Scientist: We have a nanobody designed against an HTH arsR-type domain-containing protein from the Parcubacteria group.

The target is: MQKLEKAFKALANTKRLQIIRFLLKNKGMSVGEIAEEIETSLKSTSKHLLTLYHAEFLEKDRVHGLTLYNLSGNLGDVERMAVNSIQKHKG

The starting design is: QVQLVESGGGLVQAGGSLRLSCAASGFPIRYGTLAWYRQAPGKEREWVAAIRGRNGKTKYADSVKGRFTISRDNAKNTVYLQMNSLKPEDTAVYYCYVLVDGKYWGQGTQVTVSA

Modelled complex:
Amino acid sequence: MQKLEKAFKALANTKRLQIIRFLLKNKGMSVGEIAEEIETSLKSTSKHLLTLYHAEFLEKDRVHGLTLYNLSGNLGDVERMAVNSIQKHKG
Amino acid sequence: QVQLVESGGGLVQAGGSLRLSCAASGFPIRYGTLAWYRQAPGKEREWVAAIRGRNGKTKYADSVKGRFTISRDNAKNTVYLQMNSLKPEDTAVYYCYVLVDGKYWGQGTQVTVSA
């Protein structure tokens, strides 16, 4: 139940939904690139990314000293359903 | 560690041209947004131009549109500012800026445009 609660709490924010939608179409994105897309500060964007990462929506990789973010390649059932809903959402 | 080193500044007559370079190290510029800012004596630092490393999309301040061109070379990890039709009001210290996993500034290079 704690993992499920963390997943739903992570999705209860417009900026975090926008991050997921952006990463559906874009691979290996830096925090700066994500911050520009969602029009939010680096600090706030980093907090959103950490929240999504701890909820297991995201993977991160180190490339030349940078952390780059992707949607997890190993989403659980709930996370996949949520990502599918975000992908299908119009507007 | 991220480092930004500007070069190409100098003294030039009005109507002349200069090309500034910003060599970046410690990260691939492909993943950042890169920009030039400038600061004239007694004035606030102002944004001049920006370029996205990934796709090369550019934006310019109105005061420099049509005269300045920002570009980058991801293979050389370098950002450029081609400055044409220079005016005395372009006189300033020009700073390279990068937004990637943080905000990073170069030391600046002086551009002086004489009448």
């Amino acid at each position: 139940m704690q993992k499920l609660e963390k997943a739903f709490k992570a999705l209860a924010n417009t900026k975090r939904l926008q991050i997921i939608r952006f990463l559906l179409k874009n691979k290996g994105m830096s925090v700066g690139e994500i911050a520009e897309e969602i029009e939010t500060s680096l600090k706030s964007t980093s907090k959103h990314l950490l929240t999504l990462y701890h909820a297991e929506f995201l993977e991160k990789d180190r490339v030349h000293g940078l952390t780059l973010y992707n949607l997890s390649g190993n989403l659980g059932d709930v996370e996949r359903m949520a990502v599918n809903s975000i992908q299908k959402h119009k507007g | 560690q991220v480092q930004l080193v500007e070069s190409g500044g100098g003294l030039v007559q009005a109507g002349g041209s200069l090309r500034l370079s910003c060599a970046a190290s410690g990260f691939p510029i492909r993943y950042g947004t890169l920009a030039w800012y400038r600061q004239a004596p007694g004035k606030e630092r102002e944004w001049v131009a920006a370029i996205r490393g990934r796709n090369g999309k550019t934006k310019y301040a109105d005061s420099v549109k049509g005269r300045f061109t920002i570009s980058r070379d991801n293979a050389k990890n370098t950002v450029y500012l081609q400055m044409n039709s220079l005016k005395p009001e372009d006189t300033a210290v020009y700073y390279c800026y990068v937004l990637v996993d943080g905000k990073y500034w170069g030391q600046g290079t002086q551009v002086t445009v004489s009448a």

How does it sit, with each chain numbered sequentially?

Colleague: All three binding loops take part. In CDR1, Phe27 lies against target Leu66, Pro28 against target His64, and Tyr31 against target Leu66 and Leu68, with a backbone hydrogen bond to target Ser30. Binder Thr33 hydrogen-bonds to target Glu36, on an acidic helix. In CDR2, Arg52 forms a salt bridge with that glutamate, and Arg54 with target Glu33. In CDR3, Leu99 meets target Leu42, while Val100 and Asp101 rest on target Leu66. The structures and outcomes all come from computational prediction, with nothing confirmed by experiment.

Scientist: With that as the baseline, what does Y31I/D101N/G102P do?

Colleague: It ranks far worse, and the binder can no longer be placed reliably. The aromatic ring against target Leu66 and Leu68 is gone, and proline may distort CDR3 beside binder Asp101's contact with target Leu66. The mutations' effects can't be separated.

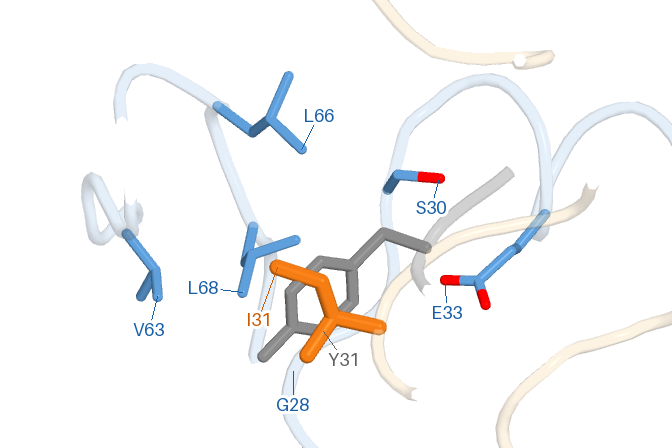
Y31I near target Ser30, Leu66 and Leu68, with the old side chain gray, the new one orange and target residues blue. Dashes in these pictures mark polar contacts in a single prediction; a bond that most other predictions lack is treated as absent in the text.

Scientist: What about F27Y/Y31G/T33M, all in CDR1?

Colleague: Predicted affinity decreases sharply, with no dependable binding arrangement. Glycine leaves no side chain to cover the target's leucine pair, methionine lacks threonine's hydroxyl for target Glu36, and tyrosine adds polarity near target Leu66. Any of these could contribute.

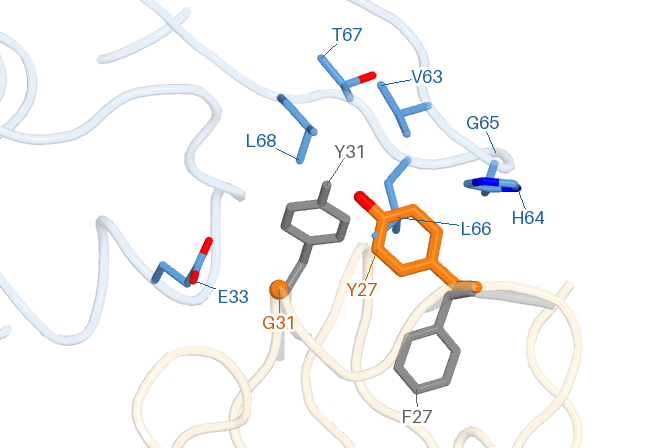
Y31G and F27Y laid onto the baseline pose, near target His64, Leu66 and Leu68.

Scientist: And R30K/Y31S/L99G?

Colleague: This variant is expected to be a much weaker binder, and its placement is uncertain. Binder Arg30 only grazes target Glu33, so the likelier cost is stripping away the side chains that cover target Leu66, Leu68 and Leu42.

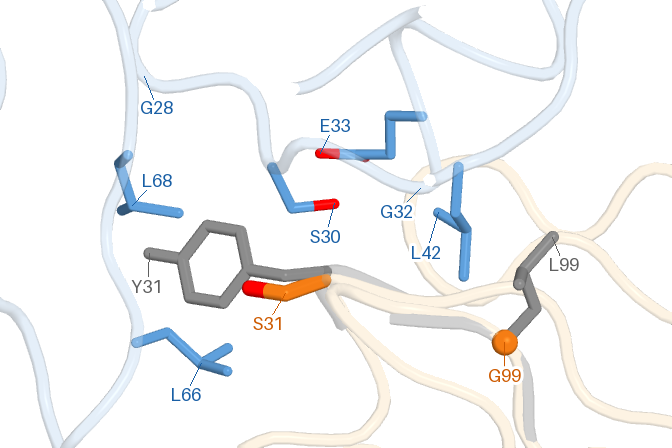
Y31S and L99G laid onto the baseline pose, with target Leu42, Leu66 and Leu68.

Scientist: How does T33Y fare alone?

Colleague: It is predicted to bind far worse. The small threonine hydrogen-bonds to target Glu36, whereas tyrosine yields no trustworthy pose. Tyrosine also has a hydroxyl, but its ring may be too bulky so close to the helix.

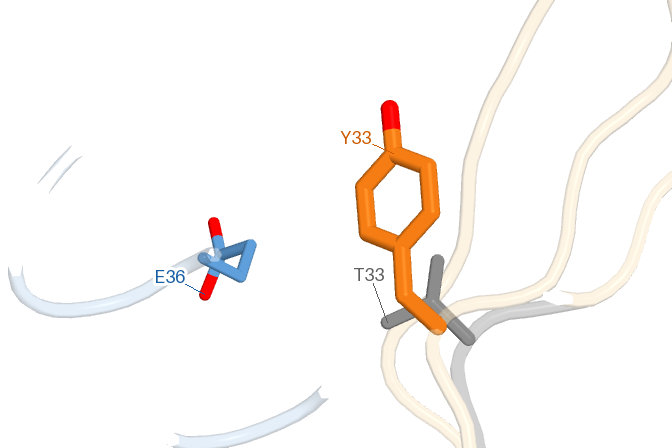
T33Y beside target Glu36.

Scientist: What happens with F27L/Y31M/R54L?

Colleague: There is a large decrease in predicted affinity, and the pose is unresolved. Besides pairing with target Glu33, binder Arg54 lies along target Met29 and hydrogen-bonds to the backbone of target Gly28. Leucine can make neither polar interaction, though losing both rings near target Leu66 may matter too.

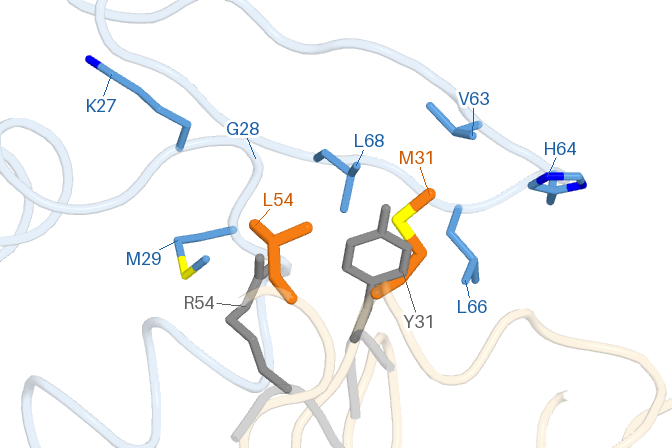
Y31M and R54L with target Gly28, Met29, Leu66 and Leu68.

Scientist: What about R30F, in CDR1?

Colleague: It ranks better and becomes the baseline. Arginine and phenylalanine both only brush target Glu33, so the contacts don't explain the gain.

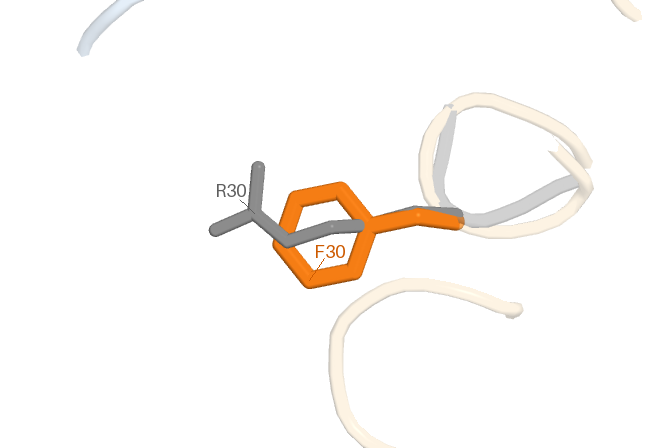
R30F, with no target residue near enough to draw.

Scientist: From there, what does T33I/N55D/V100I do?

Colleague: It is predicted to bind much worse, without a reliable pose. Binder position 33 loses its hydroxyl for target Glu36, and Val100, which shares a backbone hydrogen bond with target Gly32, becomes bulkier. Binder Asn55 has no lasting contact, although aspartate could be unwelcome near an acidic surface.

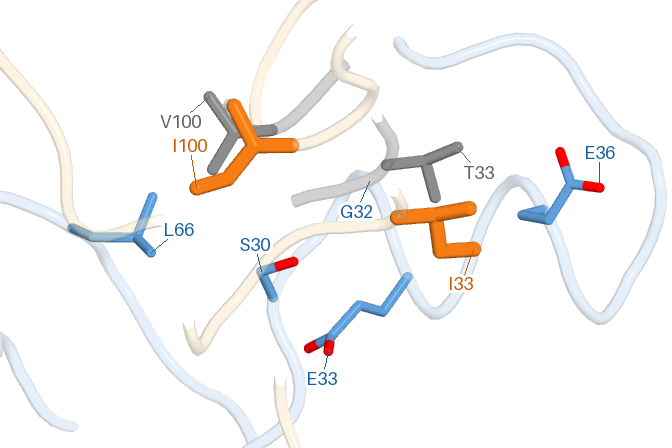
V100I and T33I with target Gly32, Glu36 and Leu66.

Scientist: And T33I by itself?

Colleague: It ranks far worse. The binder adopts a different pose, with Ile33 against target Val63, Leu66 and Leu68, whereas threonine touches and hydrogen-bonds to target Glu36. In this sequence, trading that bond for a greasy side chain may tip the loop toward the hydrophobic strands.

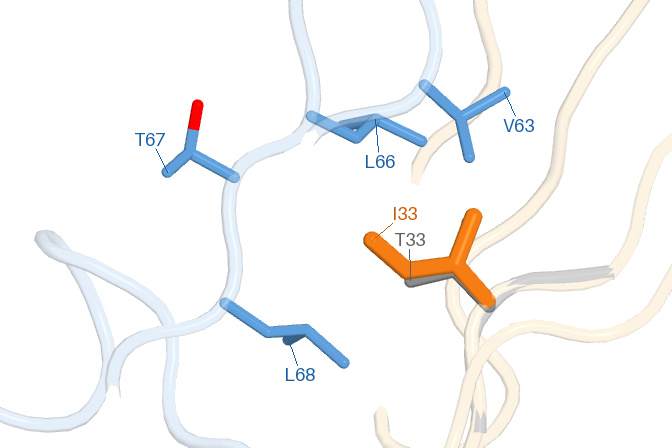
T33I with the old binder laid onto the variant's pose, near target Val63, Leu66 and Leu68.

Scientist: How about K57R, in CDR2?

Colleague: Predicted affinity is essentially unchanged, so the baseline stays. The mutation keeps the positive charge, and neither side chain holds a consistent contact with the target.

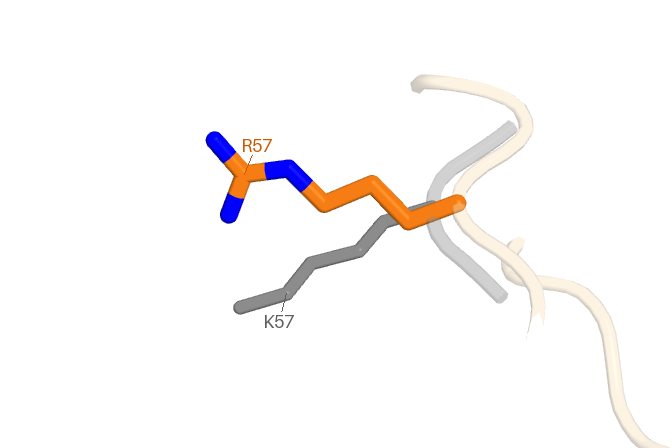
K57R, with no target residue within drawing range.

Scientist: What comes of R52I/R54I/D101F?

Colleague: A much weaker binder is expected, with no well-defined placement. The arginines that pair with target Glu36 and Glu33 both become uncharged, plausibly removing the hold on the acidic helix. The bulky replacement for binder Asp101, beside target Leu66, may contribute.

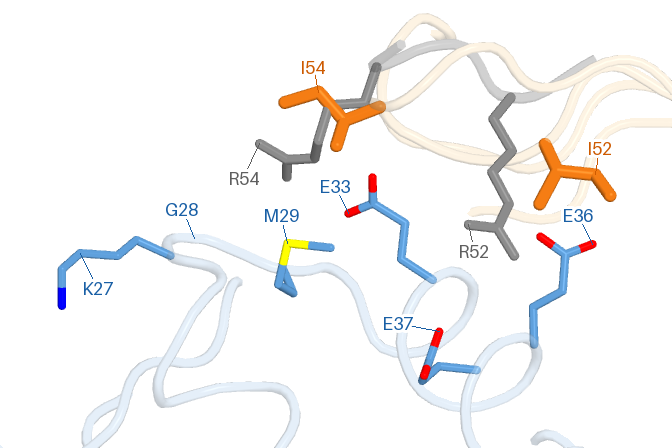
R54I and R52I laid onto the baseline pose, with target Met29, Glu33, Glu36 and Glu37.

Scientist: And K103E, in CDR3?

Colleague: It ranks about the same and isn't kept. Either side chain has only a glancing contact with target Leu42, which may be why reversing the charge matters so little.

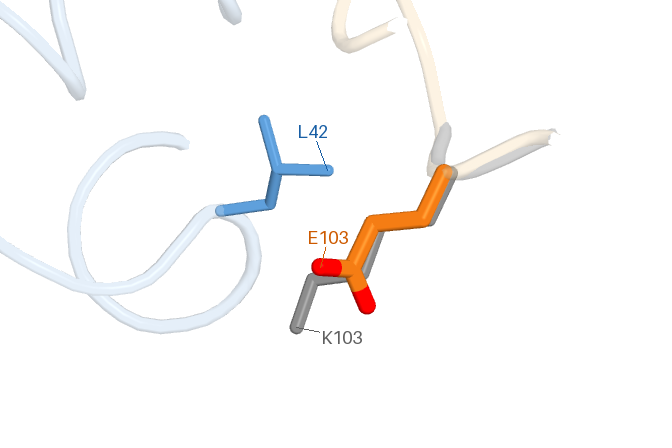
K103E near target Leu42.

Scientist: What does F30I/T33I/K103E give?

Colleague: Predicted affinity increases, making this the baseline. Binder Ile33 now rests against target Glu33 and Glu36, presumably along their carbon stems, and binder Arg52 gains a salt bridge with target Glu37. Binder positions 30 and 103 remain marginal contacts. Since T33I alone ranks far worse, its effect appears to depend on one or both companion mutations, though the contacts don't show how.

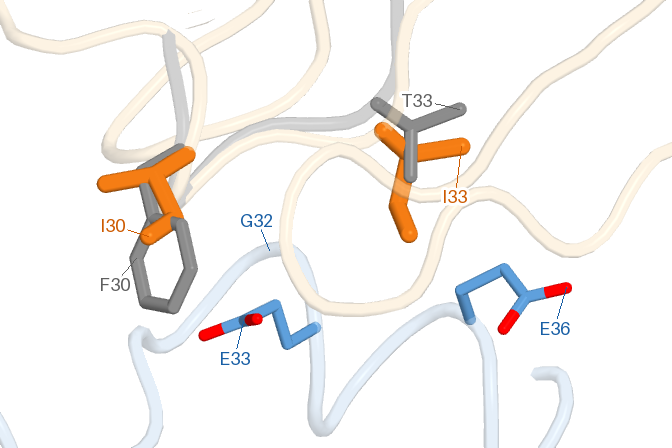
T33I and F30I with target Gly32, Glu33 and Glu36.

Scientist: How does I30F/G32A/K57R compare with that?

Colleague: It is predicted to bind better and is carried forward. Binder Phe30 skims target Glu33 as isoleucine does, and positions 32 and 57 have no persistent contact before or after. Alanine might steady CDR1 by being less flexible than glycine, but the contacts offer no explanation and no variant isolates it.

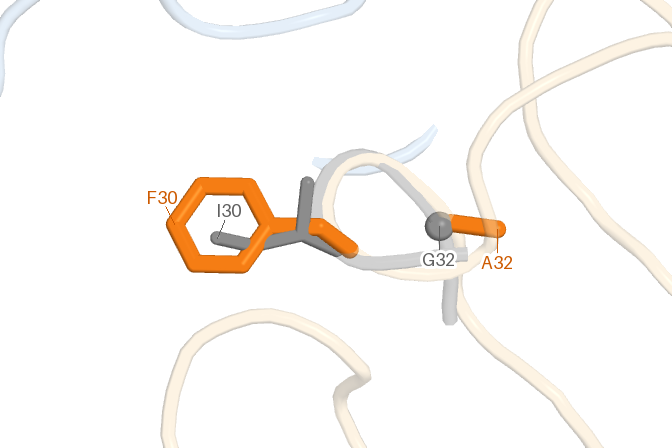
I30F and G32A, with no target residue close enough to show.

Scientist: What about R54Y/V100I/D101V?

Colleague: That ranks much worse, and where it sits is unclear. Tyrosine can't reproduce binder Arg54's salt bridge with target Glu33. The CDR3 mutations also put adjacent branched side chains where the loop meets target Gly32 and Leu66, possibly straining the fit.

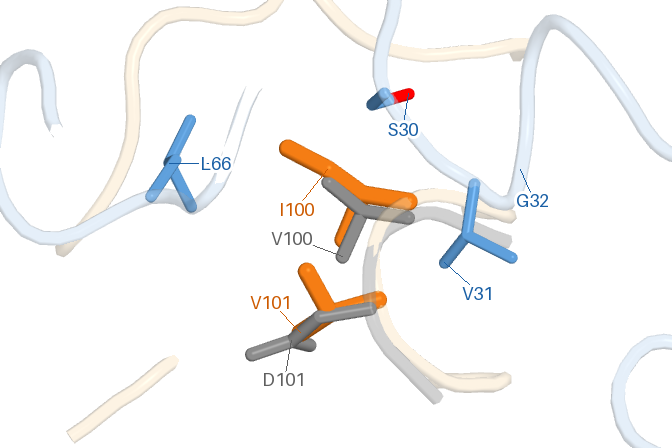
V100I and D101V with target Ser30, Val31, Gly32 and Leu66.

Scientist: And L99I/V100I/E103K?

Colleague: Predicted affinity decreases steeply. Binder Ile99 still reaches target Leu42 but loses leucine's contact with target Gly32. Binder Ile100 keeps the backbone bond and the contact with target Leu66, while Lys103 settles against target Leu42. These modest shifts don't fully explain so large a drop, but they suggest CDR3 is sensitive to side-chain shape.

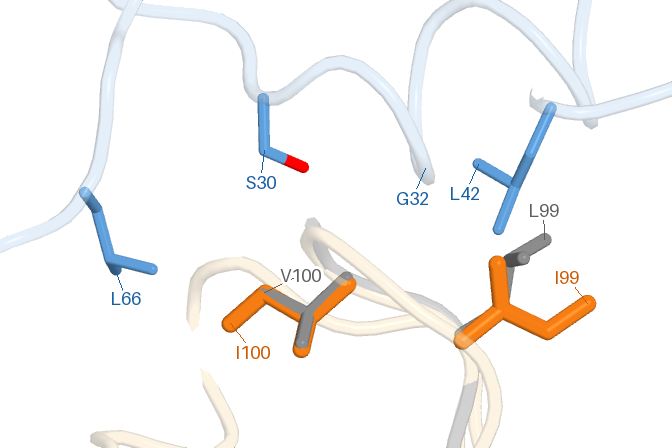
V100I and L99I with target Gly32, Leu42 and Leu66.

Scientist: What is the result of F30R/R54H/L99M?

Colleague: It is expected to be a weaker binder. Binder His54 stays against target Met29, but makes a hydrogen bond to target Glu33 in place of the salt bridge and loses the bond to target Gly28. Binder Arg52 also loses its bridge to target Glu36. Binder Met99 adds contacts with target Ala35 and Glu36, and Glu103 leans on target Leu42, apparently without compensating. Undoing the favorable R30F may cost something too.

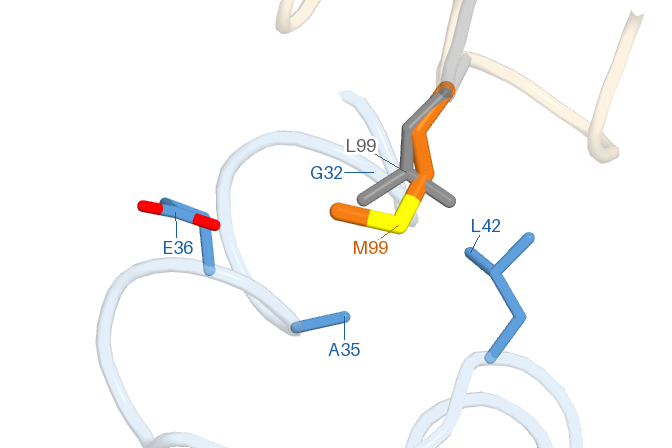
L99M with target Gly32, Ala35, Glu36 and Leu42.

Scientist: How does I33K do?

Colleague: It ranks far worse. Binder Lys33 forms a salt bridge with target Glu36, but isoleucine's contact with target Glu33 disappears, as does the baseline's bridge from binder Lys59 to target Glu36. With binder Arg52 now pressed against that glutamate as well, the added charge may just compete for a partner already taken.

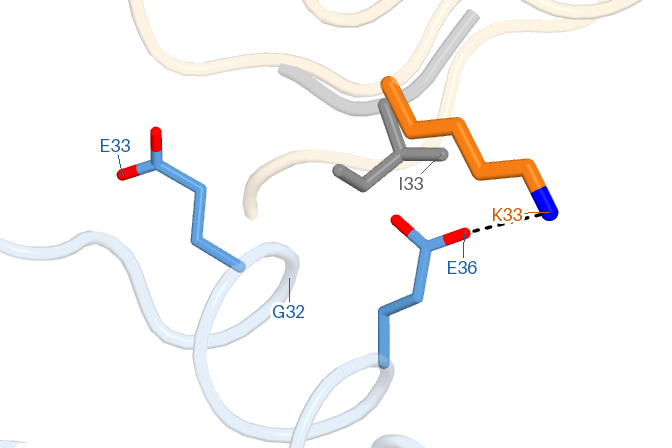
I33K with target Gly32, Glu33 and Glu36.

Scientist: And V100Y?

Colleague: It is predicted to bind much worse. Tyrosine retains the backbone bond to target Gly32 and still meets target Leu66. However, binder Pro28 loses touch with target His64, and binder Asp101 with target Leu66, suggesting that the larger ring wedges its neighbors away.

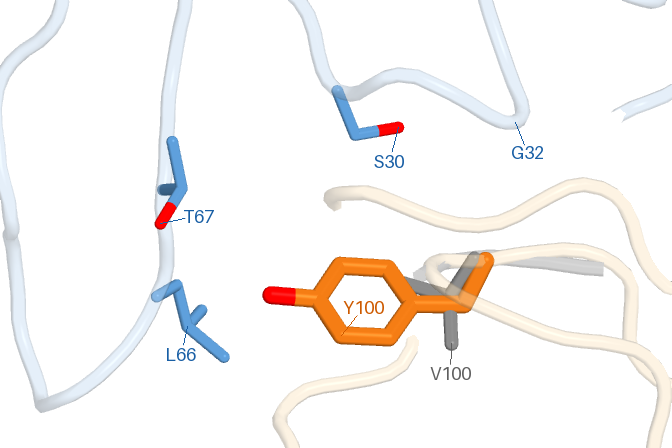
V100Y with target Ser30, Gly32, Leu66 and Thr67.

Scientist: What does Y31F do?

Colleague: It ranks about level, and the baseline keeps tyrosine. Phenylalanine preserves both the backbone bond to target Ser30 and the contacts with target Leu66 and Leu68, so the hydroxyl seems dispensable.

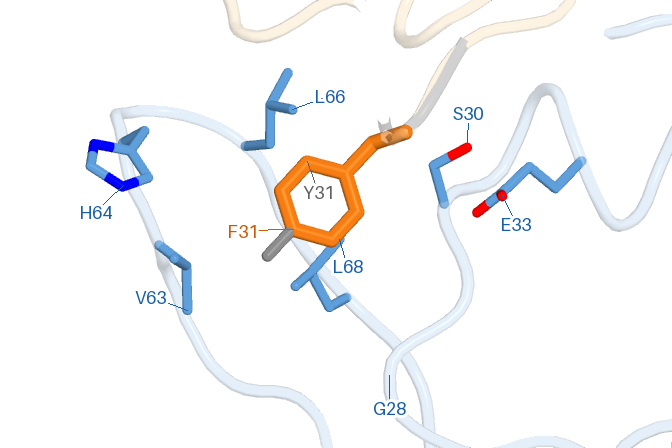
Y31F with target Ser30, Leu66 and Leu68.

Scientist: Which design is best overall?

Colleague: The one carrying R30F/G32A/T33I/K57R/K103E. It ranks far better than the start, and its interface is predicted with confidence.

Its sequence is: QVQLVESGGGLVQAGGSLRLSCAASGFPIFYAILAWYRQAPGKEREWVAAIRGRNGRTKYADSVKGRFTISRDNAKNTVYLQMNSLKPEDTAVYYCYVLVDGEYWGQGTQVTVSA

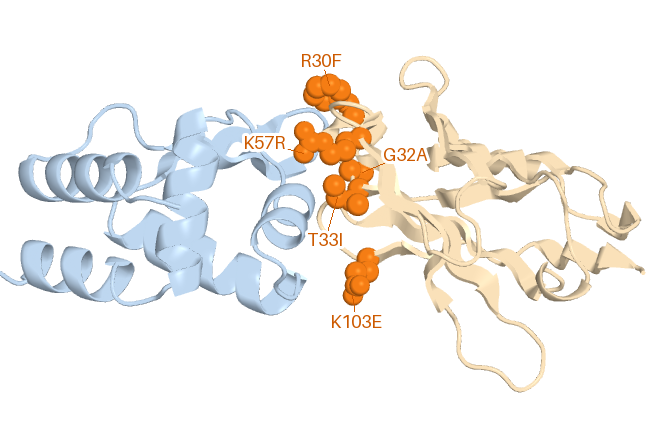
The whole final complex, with the target pale blue, the binder pale orange and side chains that differ from the start as orange spheres.

Scientist: So what does this target want from a binder?

Colleague: The predictions favor positive charge around its acidic helix and closely fitted hydrophobic side chains over its leucines. Binder Arg52 pairs with target Glu36 and Glu37, Lys59 with target Glu36, and Arg54 with target Glu33, while also reaching target Gly28 and Met29. On the hydrophobic side, they favor tyrosine or phenylalanine at binder position 31 over target Leu66 and Leu68, with Pro28 beside target His64. In CDR3, they favor Leu99 against target Gly32 and Leu42, and a compact Val100 bonded through its backbone to target Gly32, with Asp101 alongside. The support for Arg52, Arg54, Leu99, Asp101 and the need for a ring at 31 comes from combined mutations, while Pro28 and Lys59 are never varied.

At binder position 30, phenylalanine is favored over arginine despite little contact. Position 33 suits a small branched residue, either threonine or, depending on the accompanying mutations, isoleucine. The predictions argue against tyrosine or lysine there, against enlarging Val100, and against giving up the ring at 31 or the arginines at 52 and 54. They also caution against gaining a new contact at the expense of its neighbors.